Q: What is the target, and where does the binder sit on it?

A: The target is a DUF4428 domain-containing protein. The binder, a nanobody, is modelled against a largely helical surface with neighbouring loops and strands.

Q: Here is the target sequence: MRKVYCDYCGRQAEYVDSKVIYGKSYGMMYLCRNCMAYVGVHKGTDKPLGRLANAELRCWKKRAHAVFDPLWQRGRFRGHRNAAYGWLAQKMGLPVEQTHIGMFDVAQCRKAIHIIENETRGGSSHG

And here is the starting nanobody: EVQLQESGGGLVQAGGSLRLSCAASGRTFSIPAMGWFRQAPGKEREFVAEILARPDFTYYADSVKGRFTISRDNAKNTVYLQMNSLKPEDTAVYYCAADLDPFDSKYYWGQGTQVTVSS

Here is the predicted structure of the unmutated complex.
Amino acid sequence: MRKVYCDYCGRQAEYVDSKVIYGKSYGMMYLCRNCMAYVGVHKGTDKPLGRLANAELRCWKKRAHAVFDPLWQRGRFRGHRNAAYGWLAQKMGLPVEQTHIGMFDVAQCRKAIHIIENETRGGSSHG
Amino acid sequence: EVQLQESGGGLVQAGGSLRLSCAASGRTFSIPAMGWFRQAPGKEREFVAEILARPDFTYYADSVKGRFTISRDNAKNTVYLQMNSLKPEDTAVYYCAADLDPFDSKYYWGQGTQVTVSS
């Protein structure tokens, strides 16, 4: 059985149906009830989409996706998600294999948002 | 598709209270998560509060815990933010957010409502 641990408290996460949080199923997830942190899984698997996230980190990840995903959905990298992540990895100074928003902490999400917003707005600000 | 409409913003003196509302339209089933973000001039949009379809699951930013209360009326697909003991640093445009799939990476956003807290 796959073992997944909470990065906030170190306890093993429970593999449960998301209905325990939402009342309706949106699929399976890894849940830490101590921290109220969780993450979904890849379709058809028990592989977590990334690290468990508490409410704050979940919101930051969604903000990061909101600015990033358009780059490969309809923008500069349209149709080329891996190229968009390669670009982001270069800008963030991270290895490509560590550069997925699902694996980011809050600081990394904030940095990614600042990088992307500067590129799309022509601004000069640094995070 | 969903459309979000905030209301209830305005000008209030420090120590006062406001109640924000956000009605979701264009959808007839329960929205898994709704919440509030805020953005002050020159600052990033920040998380304020979130409430899940199970309304006993609420989450707050540390800066508002004990002062703000999020609630929802599932029959109306409406979320509320009761803001008490308001401070000048709470001054911001407050945005309603809806999360239609909790494991998808997309929020739907309202247009925002201005809250101004005078000292």
């Amino acid at each position: 059985m796959r073992k997944v641990y909470c990065d906030y408290c170190g306890r093993q996460a429970e593999y449960v149906d998301s209905k325990v949080i939402y009342g309706k199923s949106y699929g399976m997830m890894y849940l830490c009830r101590n921290c109220m942190a969780y993450v979904g899984v890849h379709k058809g698997t028990d592989k977590p989409l990334g690290r468990l996230a508490n409410a704050e980190l979940r919101c930051w990840k969604k903000r990061a996706h909101a600015v990033f995903d358009p780059l490969w959905q309809r923008g500069r990298f349209r149709g080329h998600r891996n190229a968009a992540y390669g670009w982001l990895a270069q800008k963030m100074g991270l290895p490509v294999e560590q550069t997925h928003i699902g694996m980011f902490d809050v600081a990394q999400c904030r940095k990614a948002i600042h990088i992307i917003e500067n590129e799309t707005r022509g601004g000069s600000s640094h995070g | 598709e969903v459309q979000l409409q905030e209301s209830g913003g305005g000008l209030v003196q420090a120590g006062g209270s406001l109640r924000l509302s956000c009605a979701a339209s264009g959808r007839t089933f329960s929205i898994p998560a709704m919440g509030w973000f805020r953005q002050a001039p020159g600052k990033e949009r920040e998380f304020v509060a979130e409430i899940l379809a199970r309304p006993d699951f609420t989450y707050y930013a540390d800066s508002v815990k004990g002062r703000f209360t999020i609630s929802r009326d599932n029959a109306k697909n409406t979320v509320y933010l009761q803001m008490n003991s308001l401070k000048p640093e709470d001054t911001a445009v407050y945005y309603c957010a809806a999360d239609l799939d909790p494991f998808d990476s997309k929020y739907y956003w309202g247009q925002g409502t201005q809250v101004t807290v005078s000292s």

How do they meet?

A: With each chain numbered sequentially, not by an antibody scheme, binder P32 and P102 rest against target Y22 and Y26, and binder F103 lies among target S18, Y26, M29, Y38 and G40. Binder E50 and D99 form salt bridges with target R58 and K62, respectively. All structures and binding changes here are computational predictions, not observations.

Q: Each round builds on the best design so far, the incumbent. Rank P102S against the starting design: which binds more strongly?

A: The starting design is predicted to bind more strongly and remains the incumbent. Its P102, in CDR3, lies against target Y22 and Y26. Proline offers aromatic rings a nonpolar surface and restrains its own backbone, so serine may sacrifice both packing and loop shape. The variant cannot be placed reliably, leaving its contacts unknown.

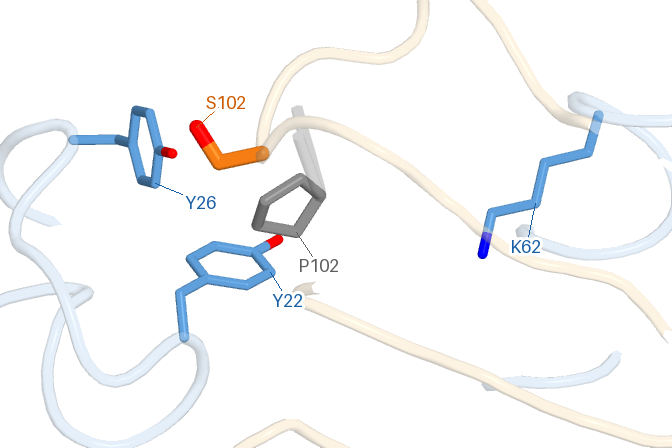
P102S is shown with the old side chain in gray, the new one in orange, and target Y22, Y26 and K62 in blue. Here and below, any dashes link polar atoms that lie close in one sampled model; the text follows the consensus of the predictions, so the two can differ.

Q: Tell me plainly whether D104S helps or harms binding.

A: It helps, by prediction, and is carried forward. In CDR3, D104 makes a backbone hydrogen bond to target K62, whereas S104 has no persistent contact with the target. The contacts do not explain the gain.

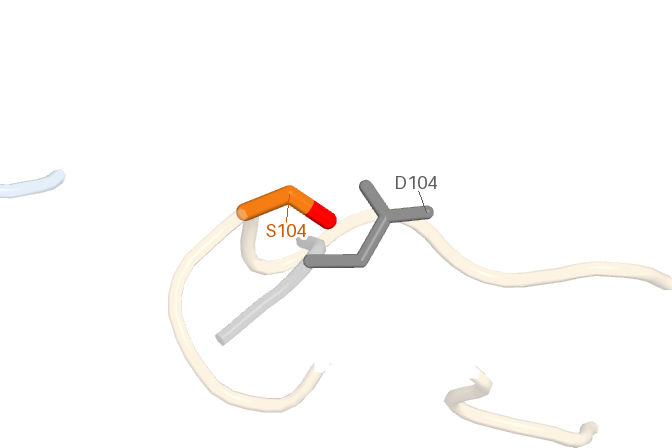
D104S is shown with no target residue close enough to draw.

Q: Is binding preserved, improved or reduced following F57T/L100I?

A: Predicted binding is reduced, so neither replacement stays. In CDR2, F57 rests against target M36, which the smaller threonine only grazes. In CDR3, L100 has marginal contact with target Y26, while I100 makes a backbone hydrogen bond to it. Because the replacements come together, neither can be assigned the loss.

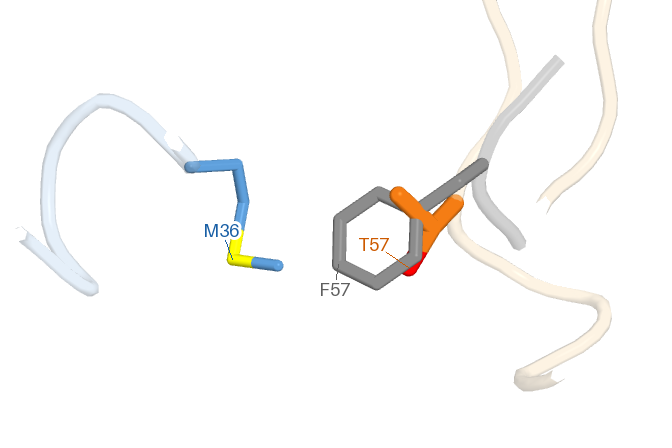
F57T is shown beside target M36.

Q: Does P55T bring about stronger binding than the incumbent's?

A: No, modelled binding weakens, and proline stays. P55, in CDR2, has no lasting target contact, and the variant's placement is uncertain. Proline may support the shape of the loop, but the contacts offer no explanation.

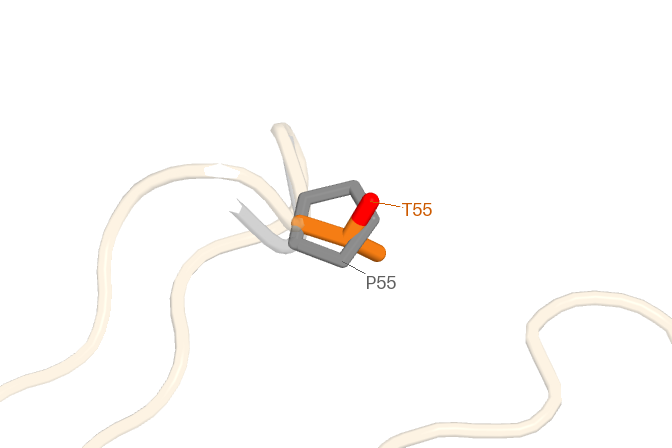
The P55T variant is laid onto the earlier design's pose, with no target residue near enough to draw.

Q: Which binds more strongly, P102D or the incumbent?

A: The incumbent, by a wide predicted margin. Aspartate puts a charge where the binder's proline meets target Y22 and Y26. The cost of shielding a carboxylate from water could explain why it fares worse than serine, though there is no dependable structure of the variant to support that.

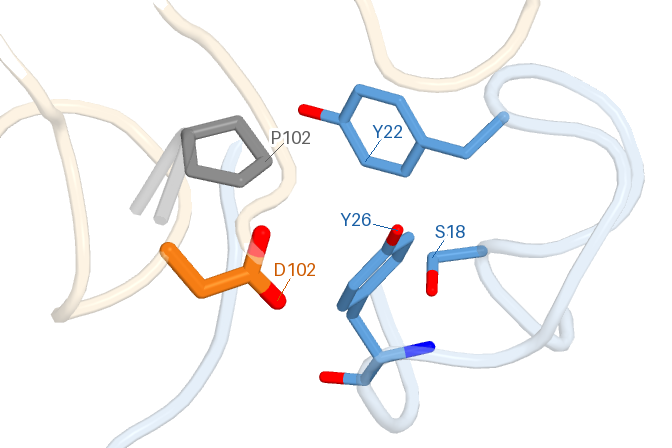
P102D is shown with target S18, Y22 and Y26.

Q: Does F29E help or harm?

A: Neither, really: computed binding is about the same, and the incumbent stands. F29, in CDR1, has no consistent target contact, while E29 forms a salt bridge with target K24. The ion pair may merely repay the cost of drawing both charges away from water.

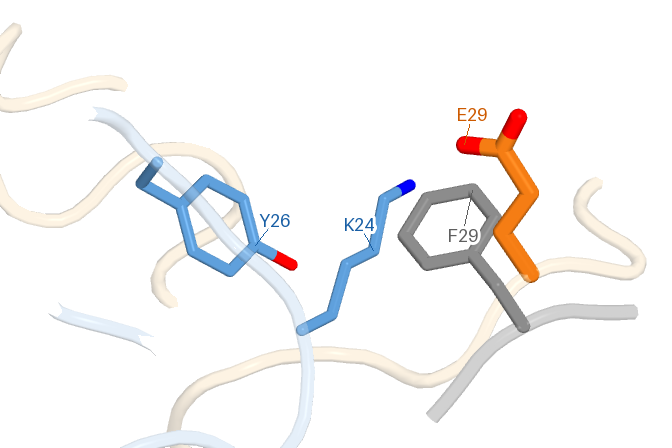
F29E is shown with target K24 and Y26.

Q: After P102W, is binding preserved, improved or reduced?

A: It is predicted to be greatly reduced, and the replacement is dropped. No trustworthy arrangement emerges to replace proline's contacts with target Y22 and Y26. With a small polar, a charged and a large aromatic residue all losing at binder position 102, proline's compact shape and rigidity probably matter more than nonpolar surface alone.

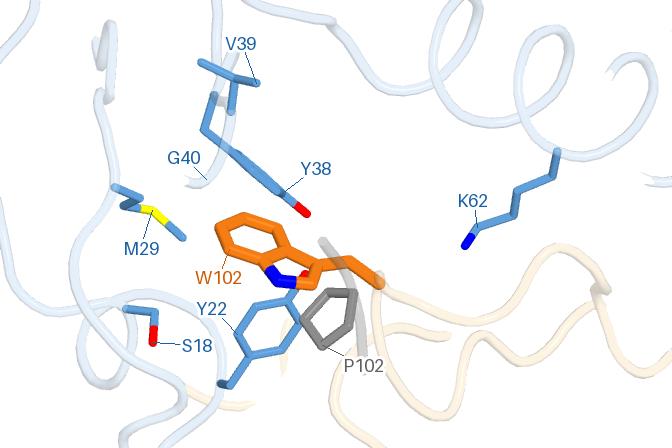
P102W is shown among target residues including Y22, M29, Y38 and K62.

Q: Does F57I/D99E give stronger binding than the incumbent?

A: Yes, far stronger binding is predicted, and both replacements join D104S. In the outgoing incumbent, binder D99 only brushes target K62. E99, one methylene longer, lies against that lysine and forms a salt bridge with it. In CDR2, F57's packing against target M36 gives way to a light contact between I57 and target A55.

The nanobody also shifts. Binder F29, F37 and F47 gain contacts with target K24, A66 and R63, respectively, while binder R54 leaves target I21. Glutamate's reach is a plausible contributor, but this round does not separate the two replacements.

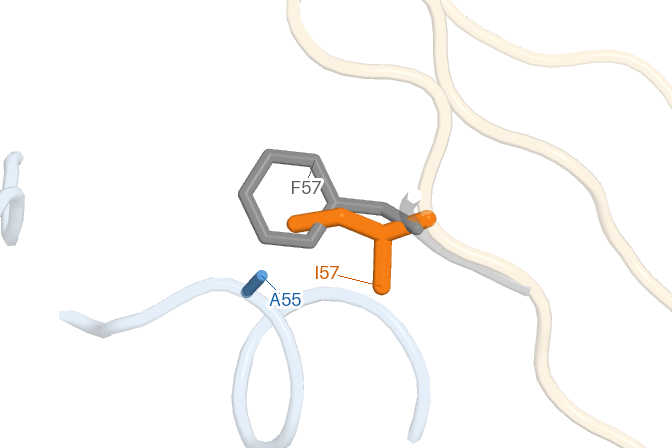
F57I is shown near target A55, with the old binder laid onto the new pose.

Q: How does A33V rank against this incumbent?

A: The incumbent is expected to bind far more strongly and is kept. A33, in CDR1, lightly touches target K62, whereas valine presses against target Y22. The binder moves, gaining a backbone hydrogen bond from its R45 to target R63 but losing the recently acquired contacts of F29, F37 and F47. The branched side chain may be too bulky for the incumbent's orientation.

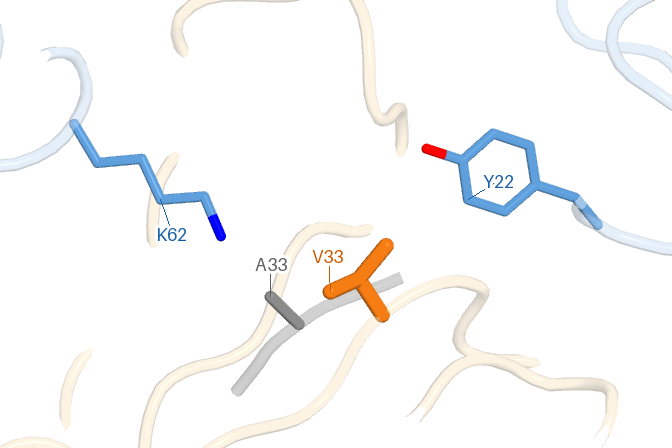
A33V is shown with target Y22 and K62.

Q: Plainly, does E99P help or harm?

A: It harms predicted binding severely, so E99 stays. Proline scarcely reaches target K62, losing glutamate's packing and salt bridge, and it may also distort CDR3. The binder shifts and sheds the same F29, F37 and F47 contacts. New hydrogen bonds from binder R45 to target R63 and from binder S105 to target D69 do not compensate. This fits an important role for the acid at position 99.

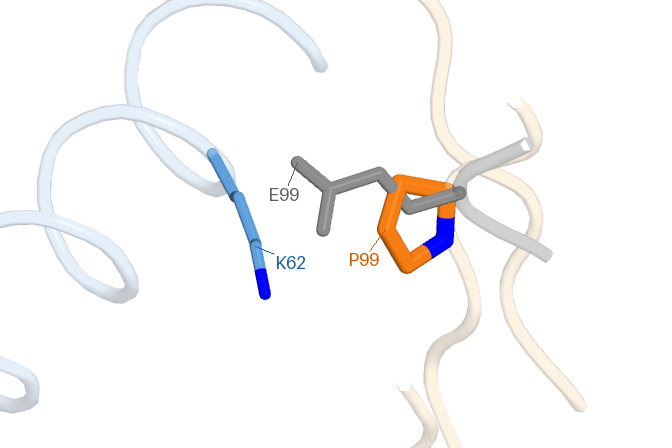
E99P is shown beside target K62.

Q: Does E50D leave binding preserved, improved or reduced?

A: Reduced, in the prediction, and E50 is retained. This CDR2 glutamate now lies against target C59 and forms a salt bridge with target K62. Aspartate keeps both interactions, although binder F29 loses its contact with target K24. The shorter acid may pair with poorer geometry, but the contacts alone do not settle the cause.

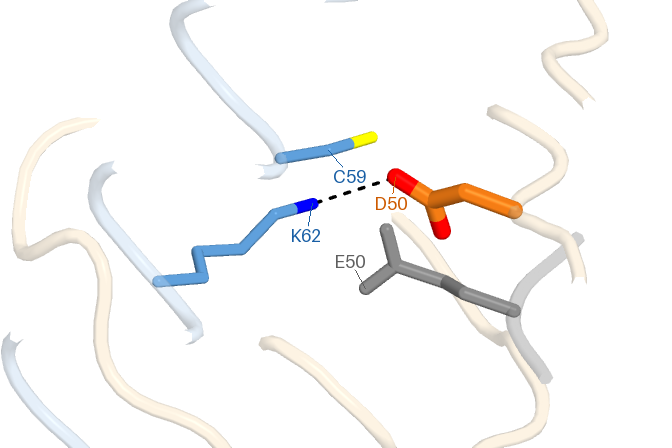
E50D is shown with target C59 and K62.

Q: Does R54Y/Y59R bring about stronger binding?

A: No, computed binding weakens sharply, and both CDR2 replacements are discarded. Binder R54 lies against target Y22 and hydrogen-bonds to its backbone, while Y54 only skims target V20 and I21. Binder Y59 covers target A55, E56 and C59 and hydrogen-bonds to the E56 backbone, while R59 instead meets target N54 and bonds to the backbone of target C35.

The nanobody is repositioned, with its F37 moving from target A66 to C59, among other exchanges. Both original residues appear well matched to their surroundings, but their shares of the loss cannot be separated.

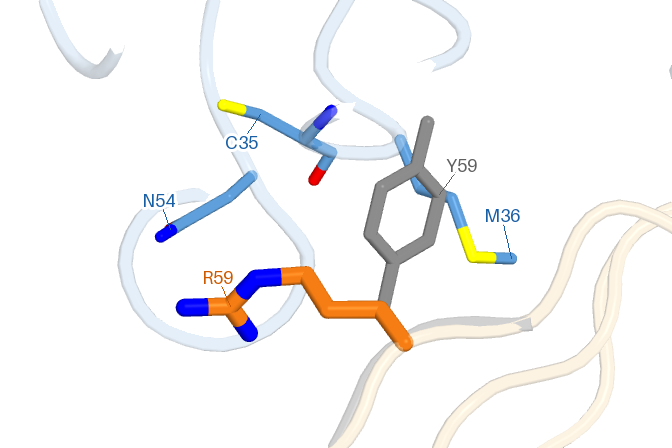
Y59R is shown with target C35, M36 and N54, with the old binder laid onto the new pose.

Q: Rank Y59M against the incumbent: which binds more strongly?

A: The incumbent holds, with far stronger modelled binding. Methionine keeps the contact with target A55 but loses tyrosine's packing against target E56 and C59, along with the backbone hydrogen bond. As the binder shifts, its F37 leaves target A66 and its F103 leaves target V39. This replacement isolates binder position 59 and suggests that a broad ring with a hydroxyl suits this stretch of helix.

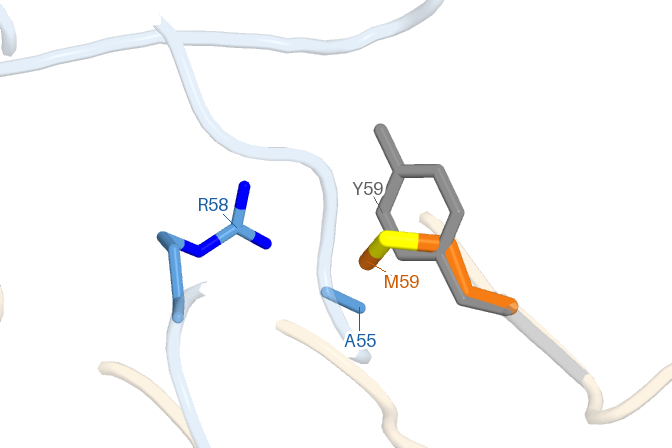
Y59M is shown with target A55 and R58, with the old binder laid onto the new pose.

Q: Does Y107L help or harm binding?

A: It is predicted to help, and the variant becomes the incumbent. In CDR3, Y107 contacts target K62 and A66, while leucine keeps only K62. Elsewhere, binder E50 gains packing against target K62 and binder D101 against target Y26, while binder F29 leaves target K24. The smaller side chain may let nearby residues settle more closely onto the target.

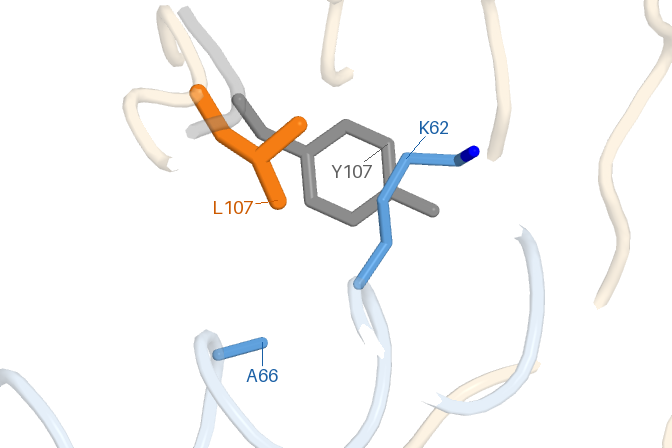
Y107L is shown with target K62 and A66.

Q: Is binding preserved, improved or reduced following L52F?

A: Predicted binding is greatly reduced, so leucine stays. L52, in CDR2, makes only glancing contact with target A55, R58 and K62. Phenylalanine nestles among target I21, Y22, M36 and Y38, but the nanobody shifts. Binder F37 moves from target A66 to C59, binder E44 moves from target T120 to W60 and R110, and binder F47 loses target C59. The extra local packing seems to come at the expense of the wider fit.

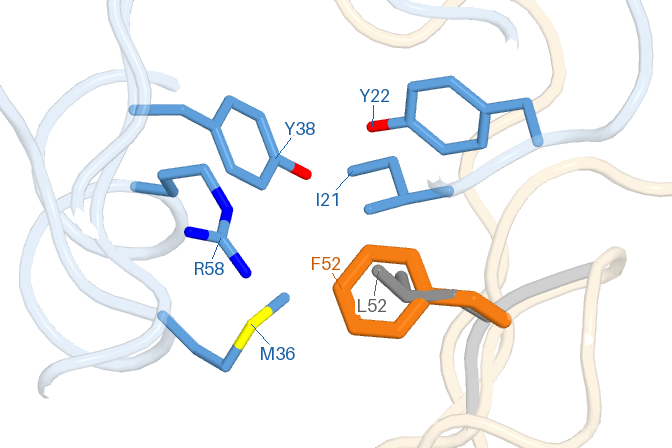
L52F is shown with target I21, Y22, M36, Y38 and R58, with the old binder laid onto the new pose.

Q: Which design is best overall?

A: The one carrying F57I/D99E/D104S/Y107L. It is predicted to bind far more strongly than the start, and its interface is modelled with confidence.

Its sequence is: EVQLQESGGGLVQAGGSLRLSCAASGRTFSIPAMGWFRQAPGKEREFVAEILARPDITYYADSVKGRFTISRDNAKNTVYLQMNSLKPEDTAVYYCAAELDPFSSKLYWGQGTQVTVSS

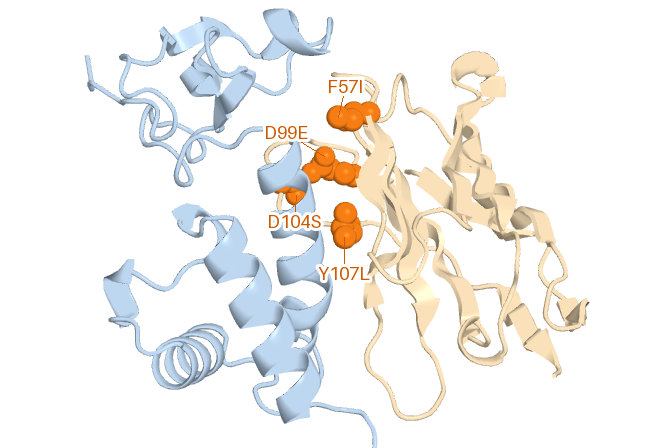
The whole final complex is shown with the target in pale blue, the binder in pale orange, and side chains that differ from the start as orange spheres.

Q: What does this target want from a binder?

A: The predictions favor surrounding target K62 with long acidic side chains at binder positions 50 and 99, and with leucine rather than tyrosine at 107. They favor tyrosine at binder 59, covering target A55, E56 and C59 while bonding to the backbone, and proline at binder 102 against target Y22 and Y26. Serine at 104 and proline at 55 are preferred in the binder despite lacking steady contacts.

In the favored model, binder F103 sits among target Y26, M29 and Y38, binder P32 and R54 meet target Y22, and framework F37 and F47 rest on the helix bearing target C59, R63 and A66. None of these binder residues is tested alone.

The predictions argue against serine, aspartate or tryptophan at binder 102, a shorter acid at 50, proline at 99 and methionine at 59. They also favor keeping alanine at 33 and leucine at 52, where the bulkier replacements gain local contacts but displace the binder.